The target is a DUF427 domain-containing protein from Stappiaceae.

Target sequence: MTATALQAFNDAIRNPGNPDHLMVIKDVPRRIRIYHGATLIADSTSALRVLEIGKSFYDPVFYLPEADLKTGLVPVDRSTHCPIKGDASYVAVDGTEIGWVYRTPIPMADRLTAHYAFWPAKVRVVEGE

Starting binder: QSSYKLIKKLSKKEQKEALKLVKELMKKKGMSKEDAADFIELLLDIAKRNKKKGNILKIAAKLFEKKLQ

Folding the sequences together gives this model.
Amino acid sequence: MTATALQAFNDAIRNPGNPDHLMVIKDVPRRIRIYHGATLIADSTSALRVLEIGKSFYDPVFYLPEADLKTGLVPVDRSTHCPIKGDASYVAVDGTEIGWVYRTPIPMADRLTAHYAFWPAKVRVVEGE
Amino acid sequence: QSSYKLIKKLSKKEQKEALKLVKELMKKKGMSKEDAADFIELLLDIAKRNKKKGNILKIAAKLFEKKLQ
């Protein structure tokens, strides 16, 4: 069965300081599960997908809401800044940094509030049931 | 009402050219058709906003080559 939902996605979110840097945030119409080893980290039917063009086509990223986390994540003492998202905080499981979260994104990226993304090398992503 | 507003405004000939870019991105970046099509739509958005004169697909194709690093 093809779940061909028309993706109503509005204008891209642009970096005001660099108009060639932009992203789009899409709803994901399917279940997304995130594993670290055998541990289920998150399980969401409300995931977002971010596609971003900066210096290159960046790898697309799933962002999962905090409510769908299945394992406690430990904050690490690290923060980075994205000019179109805001400040990211980083999180770990079992002493390994596995991802990041935007707790207070800038207003144009407010859909990412309290959404977690994960390093591809640290997790396995399962799409669908 | 439908996604890919900029792609859908292209002529049939131009849509076939856009599809070639989609397929190239899928092949070189290993991404899904949906993700690749979304990226081509984003390139057209950049081209439209930065357009001085000319065909937005031609401008987007030049940006495609630049970003495909």

Every structure and outcome here is computed; none has been measured.

The first mutant carries the binder swaps L43I and F64L. Both original residues lie against target F57, and L43 also meets target I53. The pair is predicted to be deleterious. The new side chains keep those partners, but the binder shifts, perhaps because their shapes fit less well. The starting design stays as the running best, and each mutant is built on the running best of the moment.

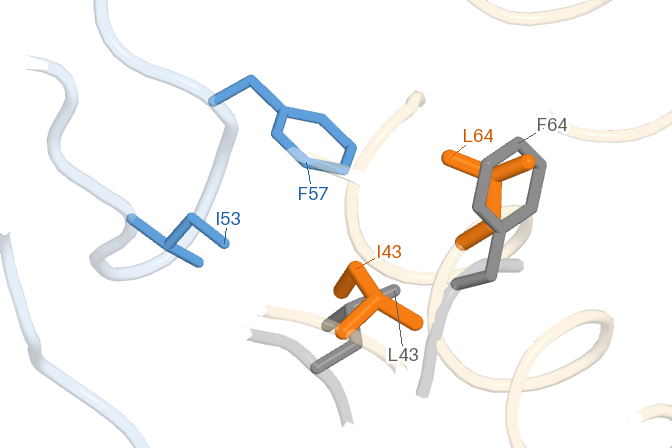
L43I and F64L beside target I53 and F57, with old side chains gray, new ones orange and target residues blue. Each close-up shows one of several predicted models, with close polar atoms joined by dashes; the description keeps to bonds found in a majority of the models.

Next come F39M and K67R. Binder F39 covers target L51, E52, I53, F57 and P60, while K67 lies along target I53, S56 and F57 and hydrogen-bonds to the G54 backbone. The predicted effect is neutral, and neither swap is kept. Methionine retains all but P60 and arginine all but I53, so both seem passable substitutes.

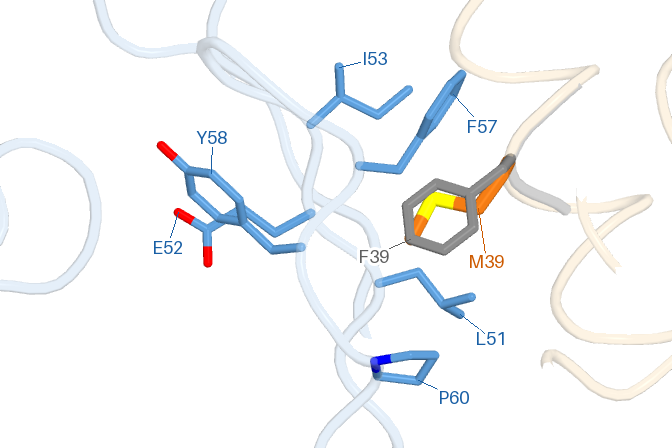
F39M among target L51, E52, I53, F57, Y58 and P60.

E34D, D38N, L43D and I46T all fall in binder helix 3. E34 and D38 form salt bridges with target K26, L43 meets target I53 and F57, and I46 touches target D20 and L22. This mutant is predicted to be strongly deleterious. It cannot be placed reliably on the target. Burying an aspartate at 43 is a plausible cause, though any of the four could contribute.

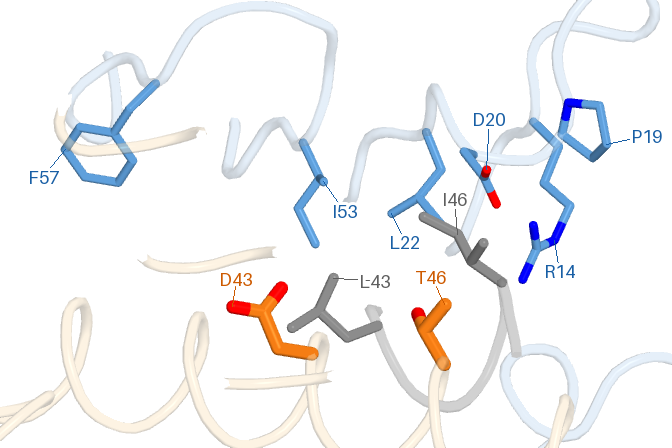
I46T and L43D near target D20, L22, I53 and F57.

In K29A with D35N, the original lysine only grazes target F57, whereas the aspartate pairs with target R49 and rests on L51 and P60. The prediction is strongly deleterious, with no dependable binding mode. Asparagine preserves aspartate's shape without its charge, so I suspect the lost salt bridge.

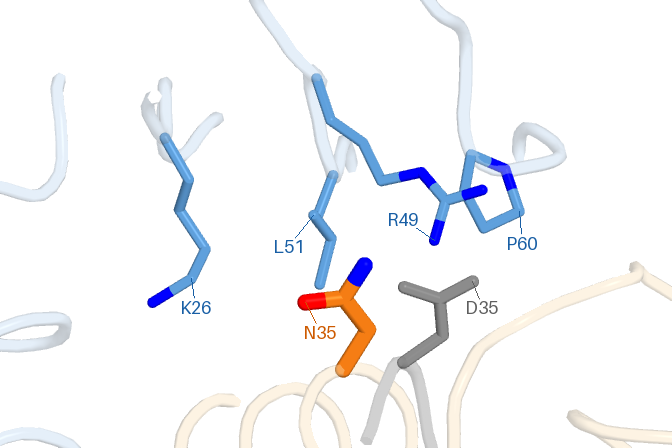
D35N with target K26, R49, L51 and P60.

L42Q and L43I alter adjacent leucines, the first seated on target L22, V24 and I53, the second on I53 and F57. Together they are predicted to be highly deleterious. No convincing complex forms, probably in part because glutamine's amide is poorly satisfied on such a nonpolar surface.

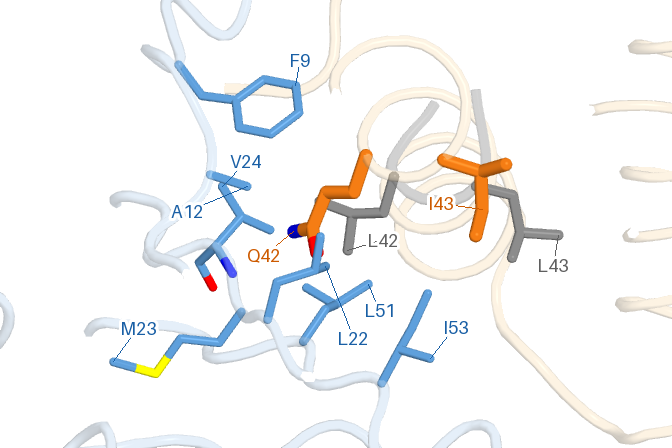
L42Q and L43I overlaid on the running best's pose, near target L22, V24 and I53.

D35N, D38L and D45S replace the binder's salt-bridge partners for target R49, K26 and R14, while L43F enlarges the residue facing target I53 and F57. A large deleterious effect is predicted. The binder's position becomes uncertain, as might follow from removing three complementary charges at once.

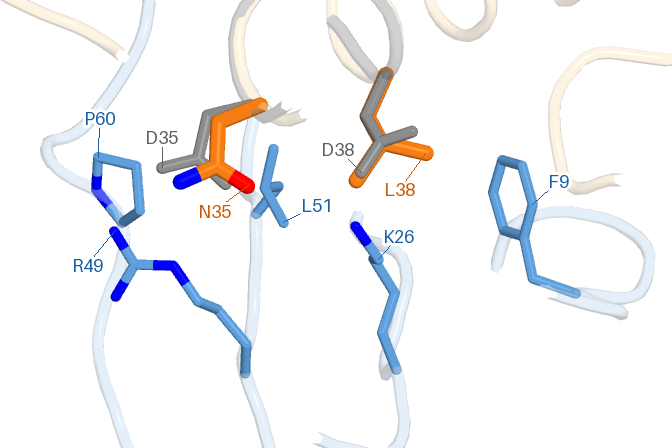
D38L and D35N overlaid on the running best's pose, near target K26, R49 and L51.

Another mutant combines D35M, D38E, I46Y and L68I. The aspartates pair with target R49 and K26, I46 meets target D20 and L22, and L68 leans on target F57. The set is predicted to be strongly deleterious and yields no trustworthy pose. Charge is again lost at 35, though a bulky tyrosine at 46 may also interfere.

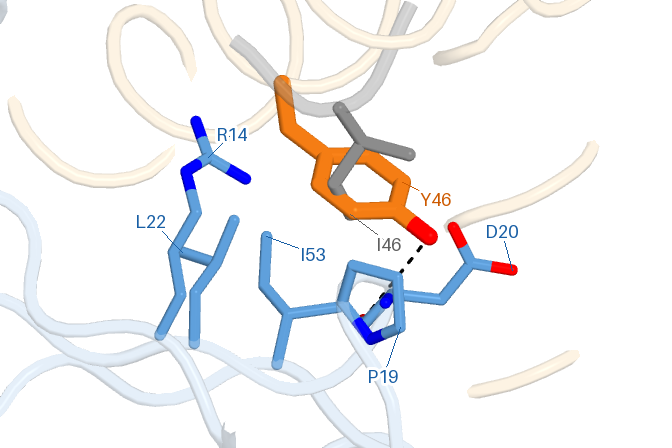
I46Y beside target R14, P19, D20, L22 and I53.

Now take L25F, F39R, R49Y and L68Y. Binder L25, F39 and L68 converge on target F57, and binder R49 sits close to the like-charged target R14. The result is predicted to be strongly deleterious. In a shifted pose, R39 touches target P60 and hydrogen-bonds to the Y58 backbone, and Y49 lies on target R14 and P19. Positions 25, 39 and 68 largely let go of target F57, which likely explains the damage.

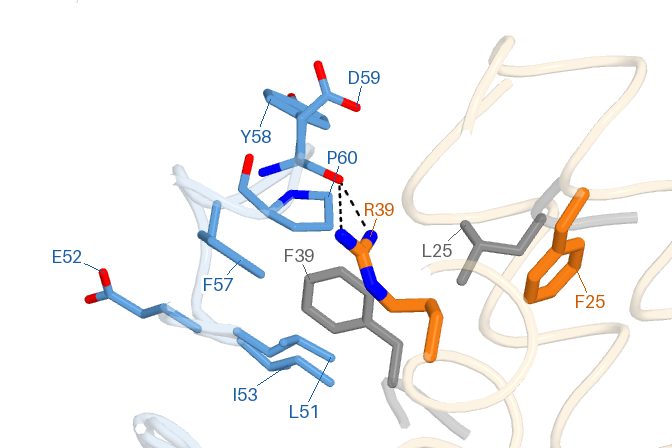
F39R and L25F around target L51, I53, F57, Y58 and P60.

I46F and K67H change the isoleucine on target D20 and L22 and the lysine that reaches the target G54 backbone. Prediction makes this pair severely deleterious. There is no reliable pose to inspect, but both mutants with a ring at 46 fare badly, hinting at limited room there.

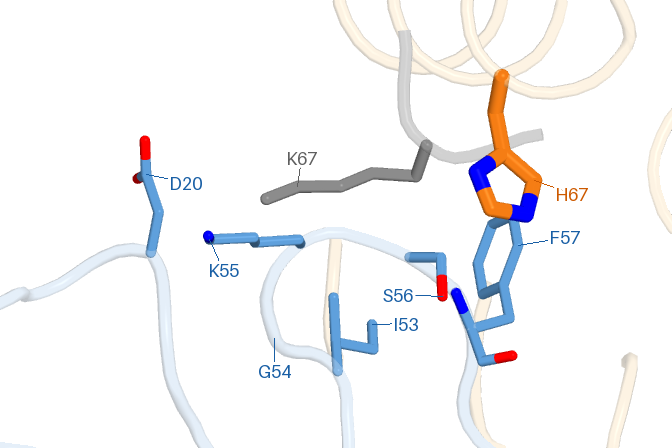
K67H overlaid on the running best's pose, beside target I53, G54, S56 and F57.

F39M returns with L43A, D45E and I46K. Binder F39 and L43 share target I53 and F57, D45 pairs with target R14, and I46 touches target D20 and L22. The combination is predicted to be deleterious. The binder shifts: M39 keeps most of its neighbours and K46 lies across target D20, L22 and I53, but A43 scarcely reaches I53 and E45 makes no salt bridge. Alanine may be too small for its site.

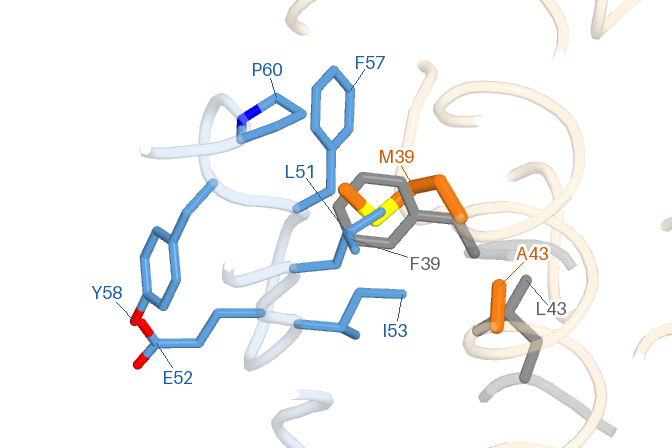
F39M and L43A against target L51, I53, F57 and P60.

E34Q and L42V neutralize a partner of target K26 and shorten the leucine on target L22, V24 and I53. The predicted effect is deleterious. Q34 only brushes target R30, V42 holds just V24, and the binder's polar links to target R14 and D20 disappear. Valine seems to lack the reach this patch needs, although the lost charge may matter too.

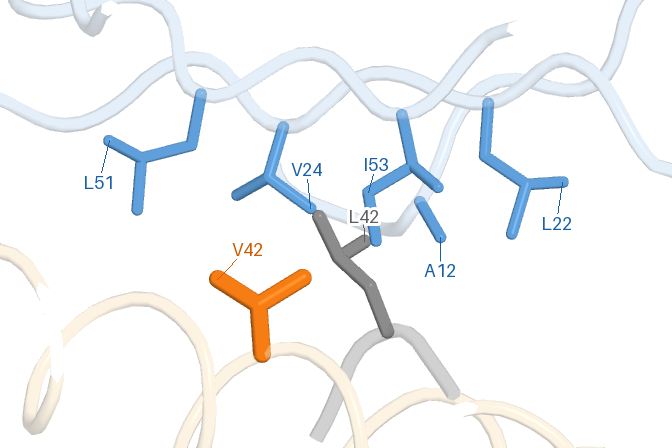
L42V with target A12, L22, V24, L51 and I53.

Q1R and S3N sit at the binder's N-terminus, where neither original residue has a stable target contact. They are predicted to be neutral and are not retained. R1 stays free and N3 merely skims target A8, so there is presumably little to gain or lose.

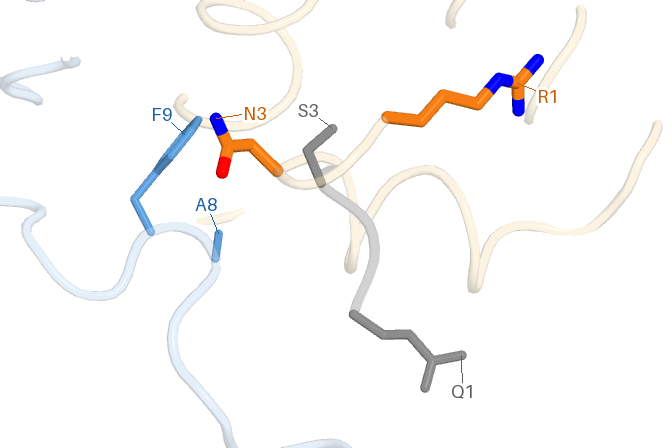
Q1R and S3N near target A8 and F9, with the old binder overlaid on the new pose.

Q1L and S3Q revisit those free positions, alongside E34Q and D35W at the acids facing target K26 and R49. This mutant is predicted to be strongly deleterious, and its placement is unresolved. Every mutant lacking D35 has behaved this way, which implicates that aspartate even though it never changes alone.

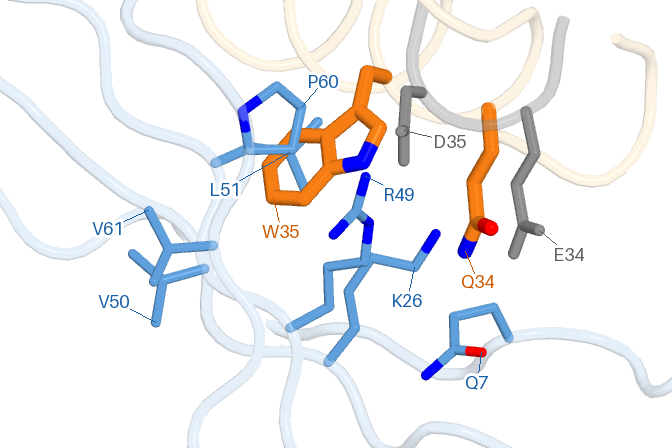
D35W and E34Q overlaid on the running best's pose, near target K26, R49, L51 and P60.

F39M, E41Y, D45L and R49N run along binder helix 3. F39 covers the patch around target I53, E41 touches target F9, and binder D45 and R49 both face target R14. The set is predicted to be beneficial, and all four swaps enter the running best. The pose shifts, with Y41 and L45 resting on target F9 and Y41 hydrogen-bonding to the target A5 backbone. M39 keeps most of its patch, and N49 only grazes target R14 and P19. More nonpolar contact with the target's N-terminal helix and less repulsion at R14 plausibly outweigh the lost salt bridge.

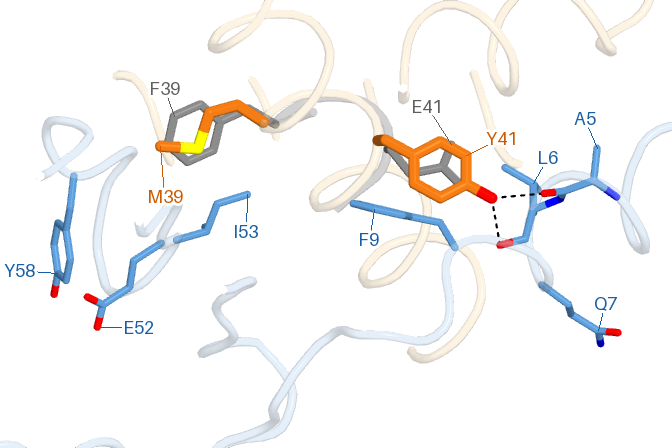
F39M and E41Y with target A5, L6, F9, E52 and I53.

On this background, N50Y and K67A replace the asparagine hydrogen-bonded to target D20 and the lysine spanning target I53, G54, S56 and F57. The prediction is neutral, so the running best stands. Y50 keeps the hydrogen bond and also leans on D20, while A67 touches only S56 and F57. A gain and a loss may be cancelling.

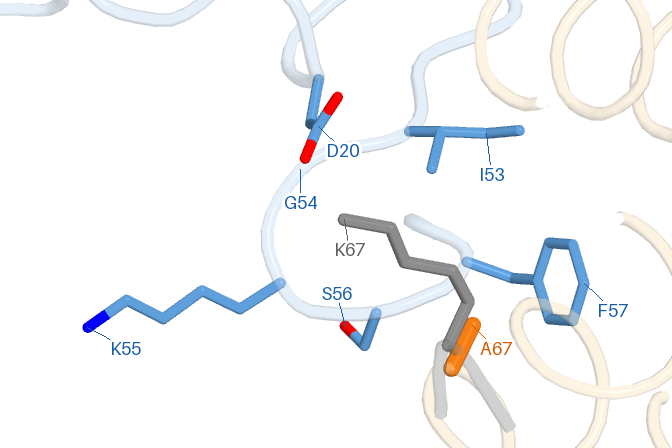
K67A beside target I53, G54, S56 and F57.

L25F and L44W enlarge two leucines, the first touching target F57 and the second lacking a consistent partner. They are predicted to be deleterious. F25 still meets F57 and W44 finds no lasting contact. Although the binder picks up contacts with target A5 and F9, its L42 loses target V24 and L51, suggesting that the added bulk disturbs how helix 3 sits.

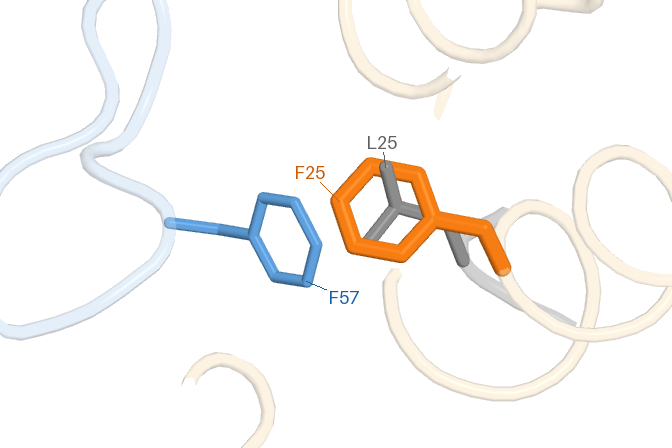
L25F next to target F57.

K48M is paired with N50Y, where the lysine touches target L6 and the asparagine hydrogen-bonds to target D20. This mutant is predicted to be beneficial and becomes the running best. M48 nestles among target A3, T4, L6 and Q7. Y50 both bonds to and rests on target D20, and binder N49 gains hydrogen bonds to D20 and the P19 backbone. An uncharged, flexible methionine probably suits the target helix, but neither swap is tested alone.

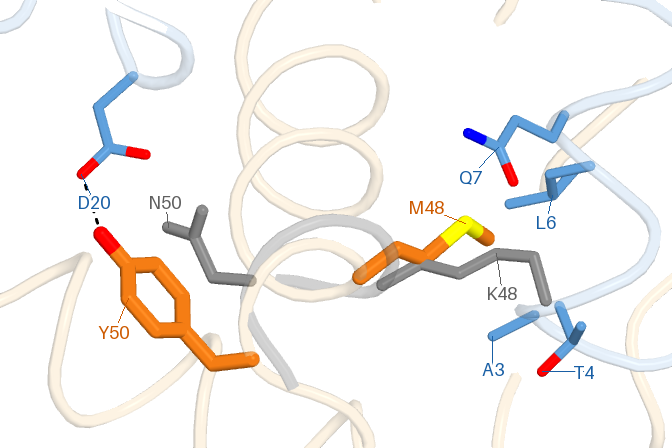
K48M and N50Y with target A3, T4, L6, Q7 and D20.

L6E, K9R, E14S and K67M follow. Binder L6 touches target F9, K9 shares a backbone hydrogen bond with target M1, E14 engages target T2 and A3, and K67 bonds to the target G54 backbone. The swaps are predicted to be deleterious and are dropped. E6 and S14 hardly reach the target, R9 disengages, and M67 keeps its packing but loses its hydrogen bonds. A looser hold on the target's N-terminus is a likely contributor.

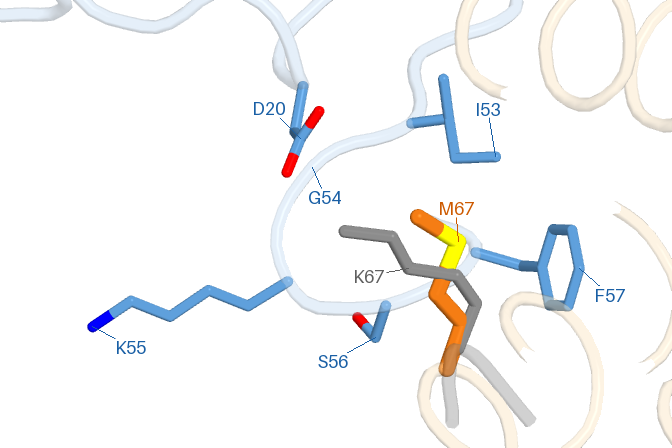
K67M alongside target I53, G54, S56 and F57.

The best design overall carries F39M, E41Y, D45L, K48M, R49N and N50Y. It is predicted to be far better than the start, with a confidently modelled interface.

Final binder: QSSYKLIKKLSKKEQKEALKLVKELMKKKGMSKEDAADMIYLLLLIAMNYKKKGNILKIAAKLFEKKLQ

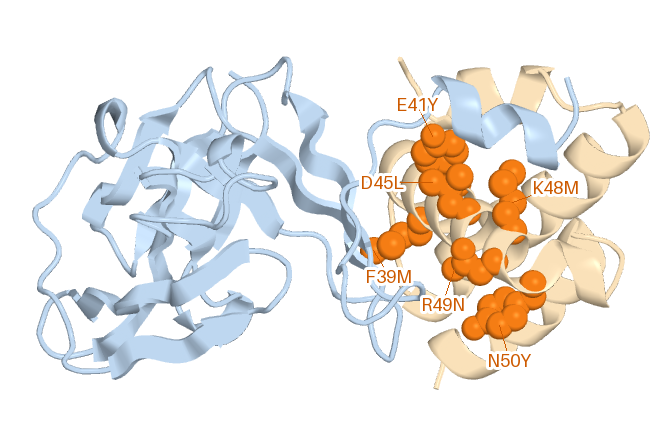
The final complex, with the target pale blue, the binder pale orange and side chains that differ from the start as orange spheres.

For this target, the predictions favor a binder helix that lays nonpolar side chains across target L22, V24, L51, I53 and F57. That means methionine or phenylalanine at binder position 39, leucines at 42 and 43, and isoleucine at 46, with binder L25, F64 and L68 gathered around target F57. Beside this core, they favor aspartates at 35 and 38 for target R49 and K26. Binder Y41, L45 and M48 extend the interface onto the target's N-terminal segment, while N49 and Y50 supply hydrogen bonds around target D20. Lysine at 67 reaches the target G54 backbone, though arginine and alanine each appear in a neutral mutant.

The cautions are inferred from combined swaps: avoid replacing binder D35, putting charged or polar groups at 39, 42 or 43, shrinking 42 or 43, and introducing aromatic rings at 25 or 46.